The target was the small ribosomal subunit protein eS24 from Ignisphaera, or possibly one domain of it. Its site combined a loop bearing two adjacent leucines, flanked by polar and charged residues, with a hydrophobic patch at the end of a nearby helix.

Target sequence: MELEKKLGNKGKTISVSEDVSVTILDEKLNKLLKRIELELYIDHIRSGTPSRKDVQKIVASIYGVSEDRVIVKNILSHYGRGSSKAYVHIYEDISLARLVEPRYIFKRLGLEQ

Starting design, a 63-residue minibinder: QNYYDLLNYIKKYFIEYLKKYKKYGKKIARIKVKEYYRIISRSIKNKRVRRRIIRELIKVEKQ

Computed backbone of the complex, before any changes:
Amino acid sequence: MELEKKLGNKGKTISVSEDVSVTILDEKLNKLLKRIELELYIDHIRSGTPSRKDVQKIVASIYGVSEDRVIVKNILSHYGRGSSKAYVHIYEDISLARLVEPRYIFKRLGLEQ
Amino acid sequence: QNYYDLLNYIKKYFIEYLKKYKKYGKKIARIKVKEYYRIISRSIKNKRVRRRIIRELIKVEKQ
Repeated sequence: MELEKKLGNKGKTISVSEDVSVTILDEKLNKLLKRIELELYIDHIRSGTPSRKDVQKIVASIYGVSEDRVIVKNILSHYGRGSSKAYVHIYEDISLARLVEPRYIFKRLGLEQ
Repeated sequence: QNYYDLLNYIKKYFIEYLKKYKKYGKKIARIKVKEYYRIISRSIKNKRVRRRIIRELIKVEKQ
């Protein structure tokens, strides 16, 4: 499985820019649904809370996958600390996400029209 | 349709999973079956799809 070969980033901190870094707090392979499940800590001291699209691009870059295979579940910001936690899924086949993820995930991505 | 492809894949994987753990005895096999259902329930948040898949897995388990 392609995604199994992309594991090994747990505990790593990746500098995205001078002001933004991402630490992979947890990295699990869900073999049944062929997805990687991530818990991220994002340090963005002088930047605002990253958008879901920002996180999507960052994760796609770290894991070397196309952006459309990355689903950002939620971003939880700690008001006043310049940090956030994000929960992210990376799918081998994005069509599975449309079946198994809650419908609101796709509605809030601006695909409701 | 993608639902039937997903169902067939999950059923095939479940059958292989049962065979893998059956050799470790009835107690361990039972624990692993419960773990599989828990993984399905946690992983598939679309309620309609989840319910249908679990129903089909129960049929497979009873065979």

In the starting design, the binder's first two helices gathered around target Leu32 and Leu33. The first helix also reached target Leu96 and Leu99, while the loop after the second ran along target Val100 and Pro102. All structures and binding outcomes were computational predictions, not measurements. Each candidate carried one or two changes to the binder and was compared with the reference, the best design up to that point.

## Candidate 1

Ile39 to Trp with Ser43 to Asn was predicted to weaken binding. In the reference's second helix, Ile39 only grazed target Leu32, whereas Ser43 hydrogen-bonded to target Asn30 and Arg35 and rested against Leu33. The candidate could not be placed reliably, so its contacts were unknown, and neither change could be blamed alone.

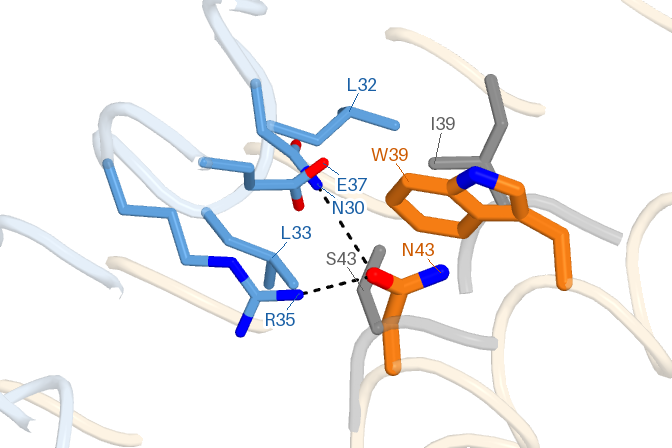
Ser43 to Asn and Ile39 to Trp, with old side chains gray, new ones orange, and target residues, including Asn30, Leu32 and Arg35, blue. Only one of the repeated predictions is pictured each time, with dashes for its possible hydrogen bonds; a bond that most other predictions lack is treated as absent in the text.

## Candidate 2

With Lys45 to Gly, the design was predicted to bind much more tightly and became the reference. This loop position kept its backbone hydrogen bond to target Val100 but gave up packing against Pro102, and binder Asn2 eased away from target Leu99. Glycine may have relieved crowding or allowed a more comfortable backbone turn.

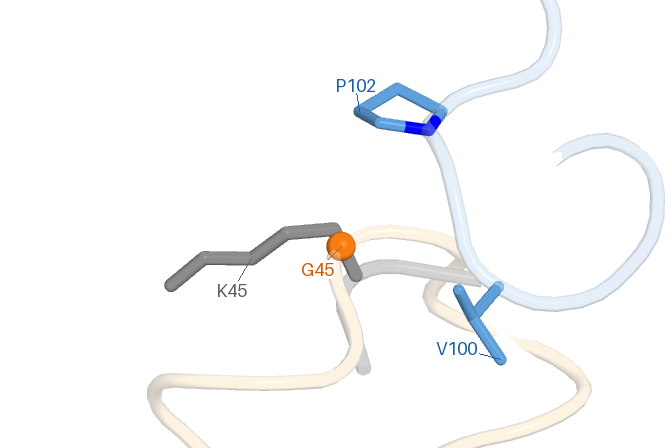
Lys45 to Gly beside target Val100 and Pro102.

## Candidate 3

The predicted effect of Ile10 to Tyr was negative. The tyrosine, in the first helix, packed against target Leu32, which isoleucine had only brushed. Despite further gains elsewhere, binder Ile40 lost target Leu32, and binder Ser43 lost its contacts with target Asn30 and Leu33. The larger ring may have displaced the second helix.

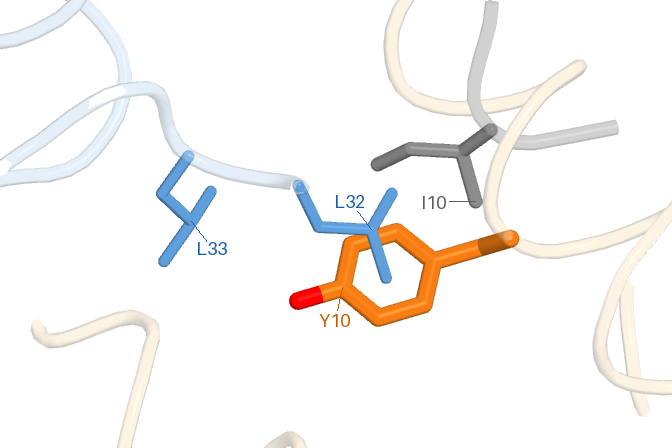
Ile10 to Tyr with target Leu32 and Leu33.

## Candidate 4

Asn2 to Phe with Ile44 to Leu was predicted to weaken binding greatly. Asn2, at the start of the first helix, had made only glancing contact with target Ser95 and Leu99, while Ile44 in the loop lay against target Val100. No dependable arrangement of the complex emerged, leaving the cause unresolved.

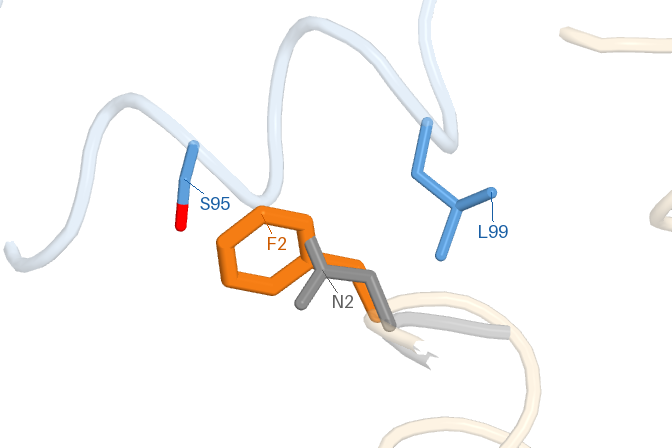
Asn2 to Phe, laid onto the earlier design's pose, near target Ser95 and Leu99.

## Candidate 5

Ser43 to Leu gave a design predicted to bind far more weakly. Its position on the target was too uncertain to assign contacts. Leucine lacks the hydroxyl that serine offered to target Asn30, and its bulk may also have fitted poorly beside target Leu33.

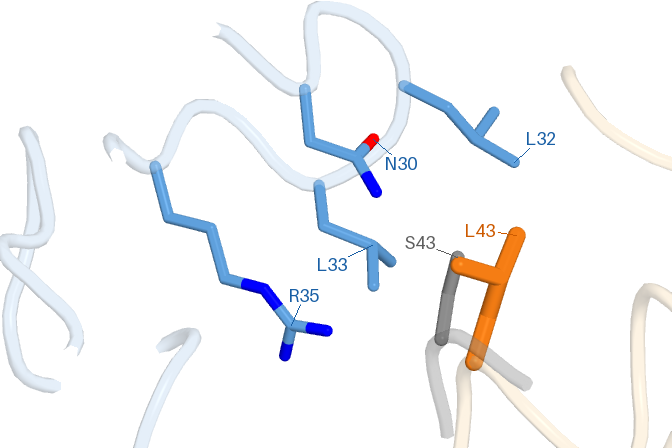
Ser43 to Leu among target Asn30, Leu32, Leu33 and Arg35.

## Candidate 6

For Ile44 to Thr, the predicted effect was strongly negative. Both residues packed against target Val100, and binder Tyr36 and Ile39 gained contact with target Leu32, so the contacts alone did not explain the loss. A smaller, more polar side chain plausibly covered this hydrophobic surface less well.

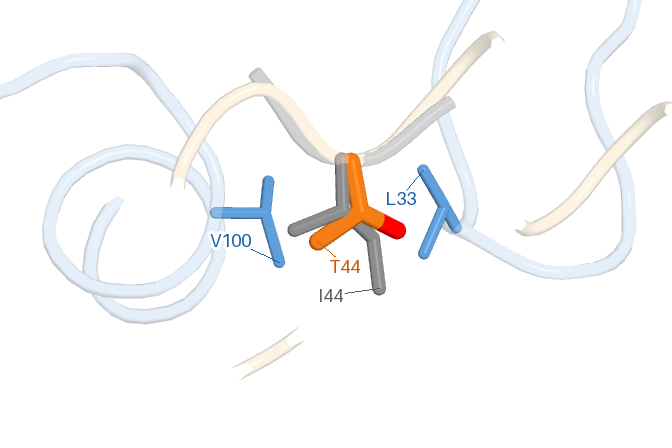
Ile44 to Thr with target Leu33 and Val100.

## Candidate 7

Gly45 to Phe was predicted to weaken binding sharply. The backbone hydrogen bond to target Val100 survived, and the ring added contacts with target His89, Glu101 and Pro102. As with the original lysine, a side chain here may have cost more in crowding or loop strain than its packing returned.

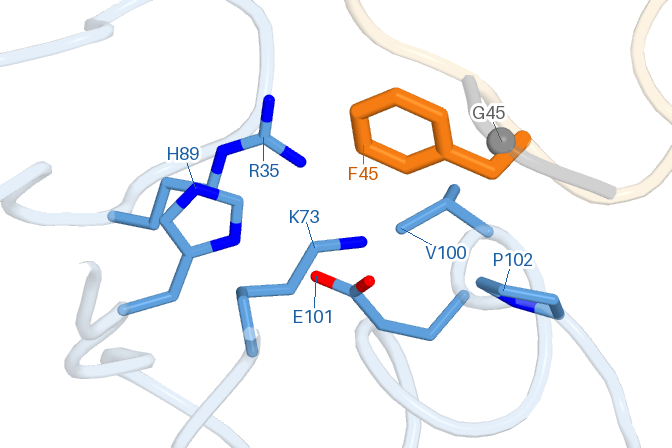
Gly45 to Phe near target His89, Val100, Glu101 and Pro102.

## Candidate 8

The design combining Tyr3 to Phe and Ile40 to Arg was predicted to bind much more weakly. Phe3, in the first helix, drew closer to target Leu99, and Arg40, in the second, kept isoleucine's contact with target Leu32. However, binder Ser43 lost target Asn30 and Leu33. A charge beside the leucines may have disturbed that region, although the changes were not tested separately.

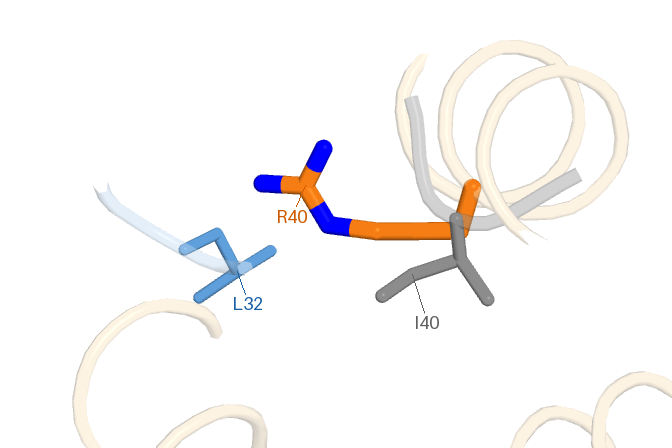
Ile40 to Arg beside target Leu32.

## Candidate 9

Together, Leu6 to Trp and Ile44 to Met had a strongly negative predicted effect. In the first helix, Trp6 retained leucine's contacts with target Leu96 and Leu99 and extended to Leu33 and Val100. Met44 added target Leu33 to its existing partner, Val100. The two side chains may have competed for space, but no lost contact accounted for the result.

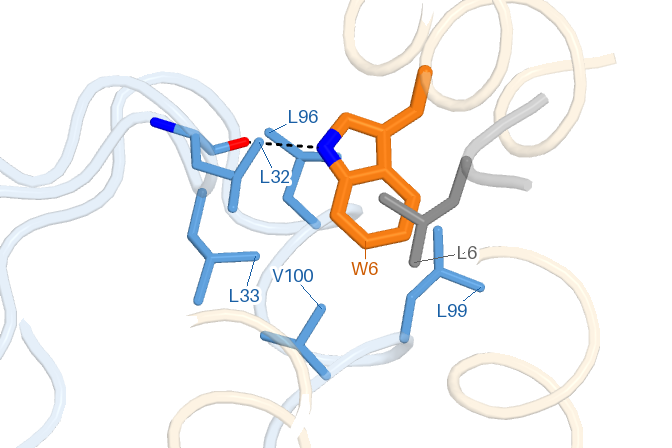
Leu6 to Trp among target Leu33, Leu96, Leu99 and Val100.

## Candidate 10

Ser43 to Ile was predicted to weaken binding. Isoleucine lay against both target Leu32 and Leu33 and preserved the backbone hydrogen bond to Arg35, but the bond to target Asn30 disappeared. Extra hydrophobic contact apparently did not replace the fit of a small hydroxyl-bearing residue.

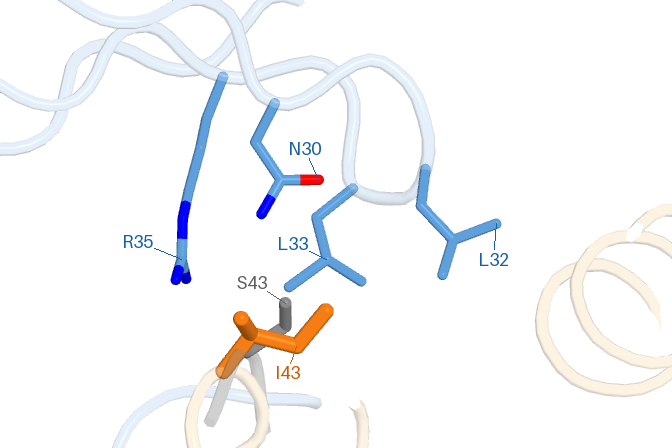
Ser43 to Ile with target Asn30, Leu32, Leu33 and Arg35.

## Candidate 11

Arg48 to Lys left predicted binding essentially unchanged and was not kept. Arg48, in the third helix, had sat near the similarly charged target Arg103, whereas lysine made no consistent contact. Any repulsion relieved was probably minor, and the position remained positively charged.

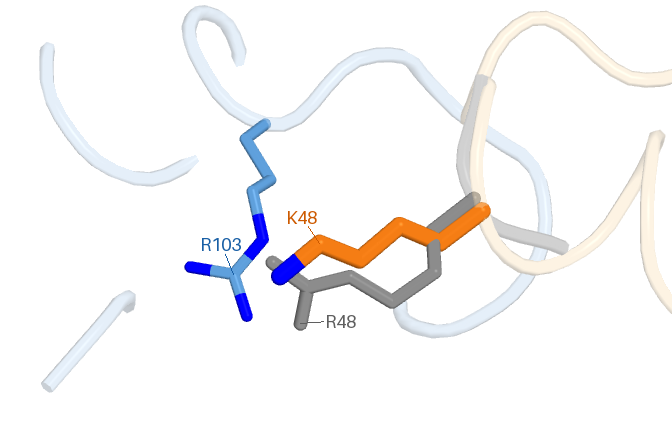
Arg48 to Lys near target Arg103.

## Candidate 12

With Gly45 to Arg, the design was predicted to bind more weakly. Arginine maintained the backbone bond to target Val100 and touched Pro102, and neighbouring binder residues gained contacts. Lysine, phenylalanine and arginine had all reached target Pro102 and all ranked below glycine, suggesting that the loop fitted best without a side chain here.

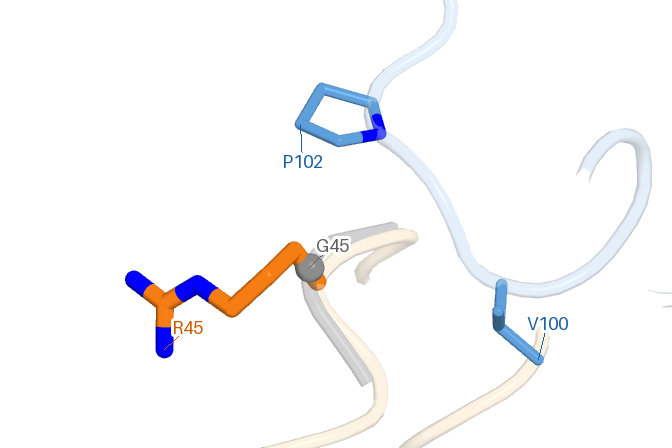
Gly45 to Arg beside target Val100 and Pro102.

## Candidate 13

Tyr9 to Asn was predicted to strengthen binding and was carried forward. The tyrosine, in the first helix, had hydrogen-bonded to the backbone of target Leu32 and leaned on Leu32 and Lys34. Asparagine gave up that packing but bonded to the backbones of both target Lys31 and Leu32, so its short amide may have matched the loop's edge better. Elsewhere in the binder, Asn2, Leu6 and Tyr36 gained contacts, while Ile40 loosened from target Leu32.

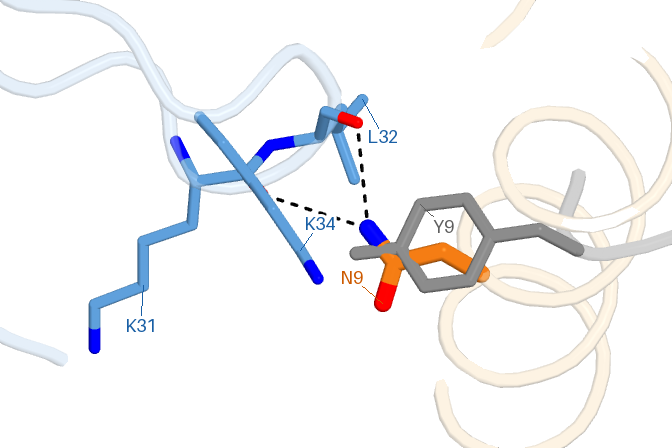
Tyr9 to Asn with target Lys31, Leu32 and Lys34.

## Candidate 14

The predicted effect of Arg42 to Lys was neutral, and arginine was retained. Neither side chain engaged the target steadily from this position in the second helix, consistent with one positive residue standing in for another.

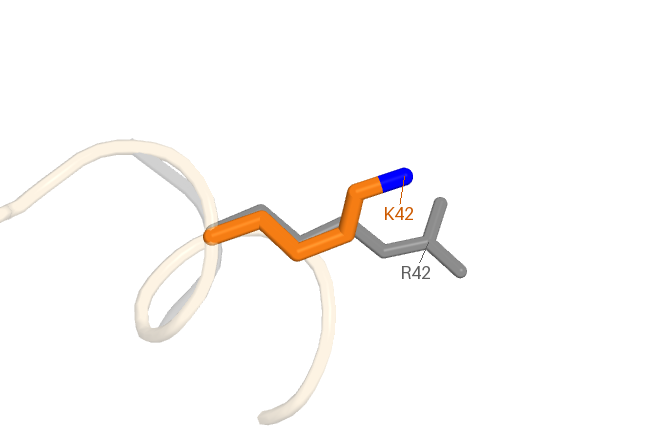
Arg42 to Lys, with no target residue near enough to be drawn.

## Candidate 15

Ile40 to Met with Asn46 to Tyr was predicted to weaken binding substantially. Met40 packed more fully against target Leu32. In the loop, Tyr46 kept asparagine's backbone bond and packing with target Val100 and also reached Leu99, with which binder Tyr3 lost contact. The new ring may have displaced Tyr3, but neither change was isolated.

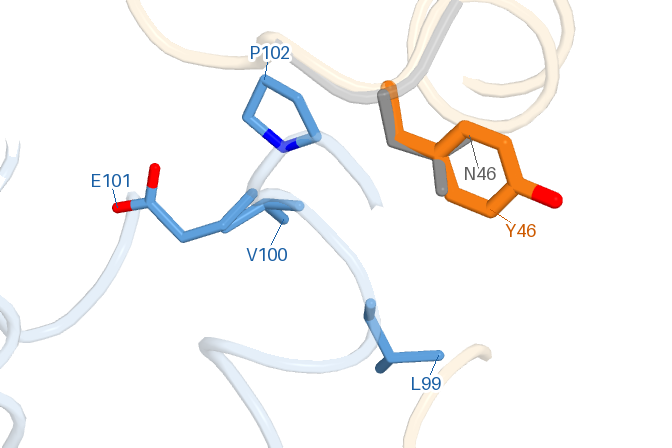
Asn46 to Tyr alongside target Leu99, Val100, Glu101 and Pro102.

## Candidate 16

Ile39 to Glu had a positive predicted effect, and this candidate became the reference. Like isoleucine, glutamate stayed at the margin of the interface, just brushing target Asn30 and Leu32. Binder Arg42, a helical turn away, now formed a salt bridge with target Glu37, although it also approached the positive target Arg35. Glutamate may have helped indirectly, by orienting Arg42 or offsetting the local positive charge.

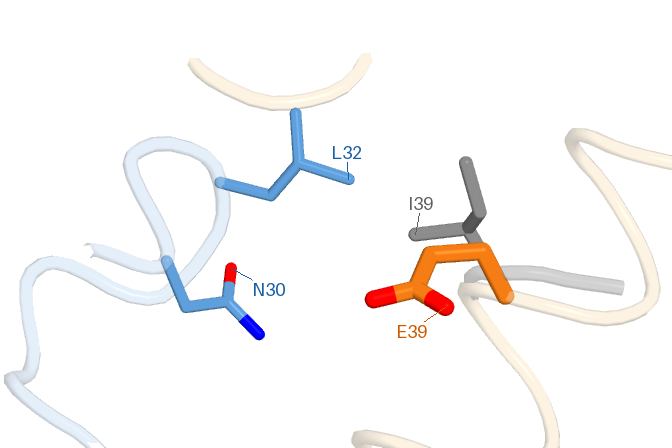
Ile39 to Glu near target Asn30 and Leu32.

## Candidate 17

The design with Asn2 to Thr and Tyr36 to Phe was predicted to bind more tightly, and both changes were kept. Thr2 exchanged a hydrogen bond to target Ser95 for packing against Ser95 and Leu96. Phe36, in the second helix, met target Leu32 as tyrosine had. Lower polarity beside these leucines may have helped, but the gain could not be assigned to either change.

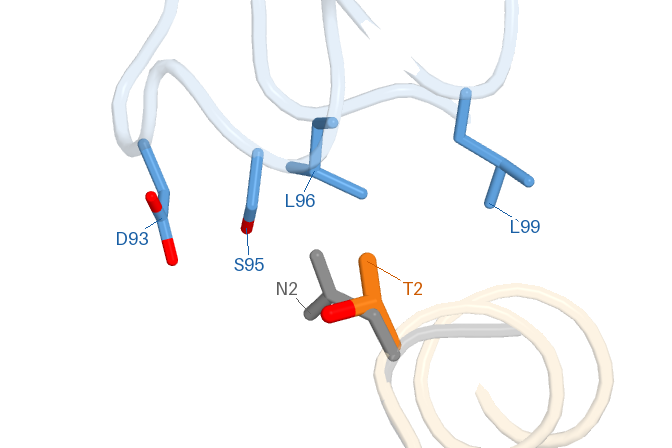
Asn2 to Thr with target Asp93, Ser95, Leu96 and Leu99.

## Candidate 18

On its own, Ile44 to Leu was predicted to weaken binding. Both isomers contacted target Leu33 and Val100, but the binder's first helix loosened: Leu6 lost target Leu33, Asn9 its bond to target Lys31, and Ile10 its packing against target Leu32. The different branching may have shifted how the binder sat.

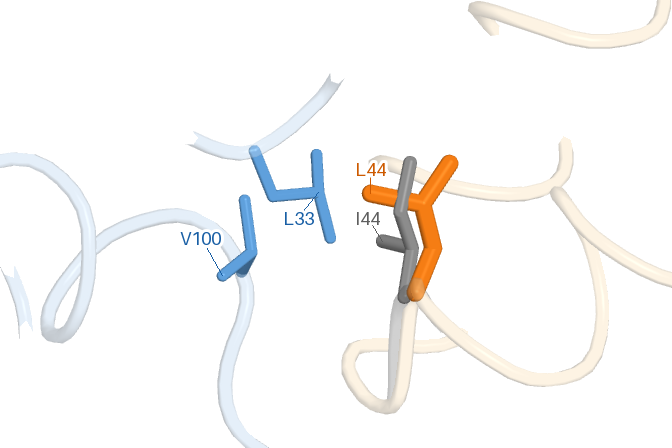
Ile44 to Leu beside target Leu33 and Val100.

## Candidate 19

Tyr13 to Phe made no appreciable difference to predicted binding, so the reference stood. Either ring, projecting from the first helix, rested against target Lys31 and Leu32, suggesting that the hydroxyl contributed little.

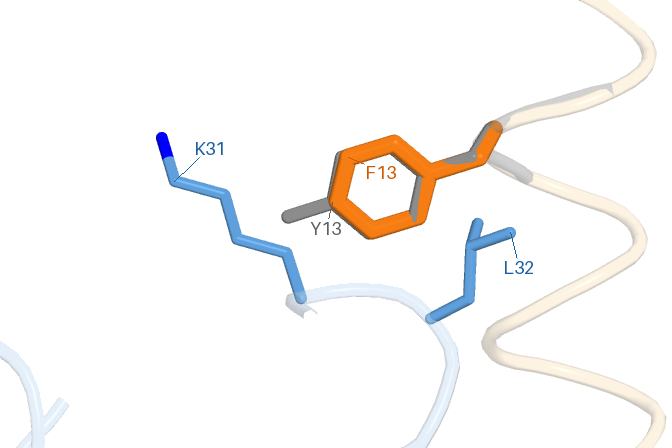
Tyr13 to Phe with target Lys31 and Leu32.

## Final design and target preferences

Candidate 17 was the best overall and was predicted to bind far more tightly than the start. It carried Asn2 to Thr, Tyr9 to Asn, Tyr36 to Phe, Ile39 to Glu and Lys45 to Gly.

Final sequence: QTYYDLLNNIKKYFIEYLKKYKKYGKKIARIKVKEFYREISRSIGNKRVRRRIIRELIKVEKQ

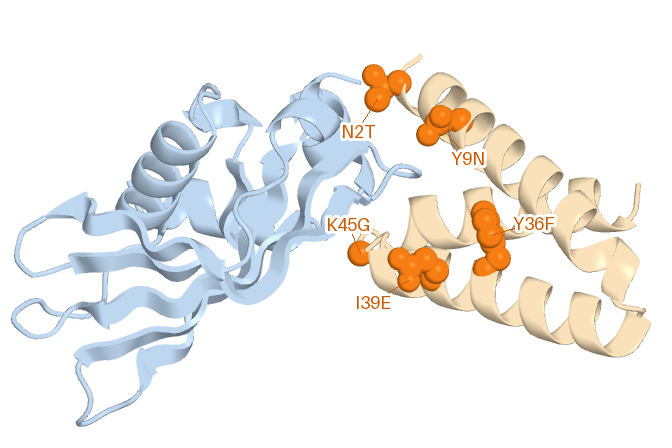
The final complex, with the target pale blue, the binder pale orange and side chains differing from the start as orange spheres.

The predictions favored a closely fitted segment at binder positions 43 to 46. This meant a small serine at 43 to hydrogen-bond with target Asn30, isoleucine at 44 against target Leu33 and Val100, and glycine at 45. The backbones of binder Gly45 and Asn46 both bonded to that of target Val100.

Along the helices, the predictions favored a short amide at binder position 9 for the backbone of target Lys31 and Leu32. Binder Ile10 and aromatic rings at 13 and 36 surrounded target Leu32, while binder Thr2, Leu6 and Val49 covered the target helix around Leu96 and Leu99. At the rim, glutamate was preferred at binder position 39, near the salt bridge from Arg42 to target Glu37.

The changes to avoid were larger side chains at binder positions 43 and 45, tyrosine at 10, and even conservative replacement of Ile44. Added bulk at 6 or 46 and substitutions at 40 also fared poorly, though only tested in pairs. Across the series, predicted binding favored compact side chains and preserved hydrogen bonds over additional packing by large residues.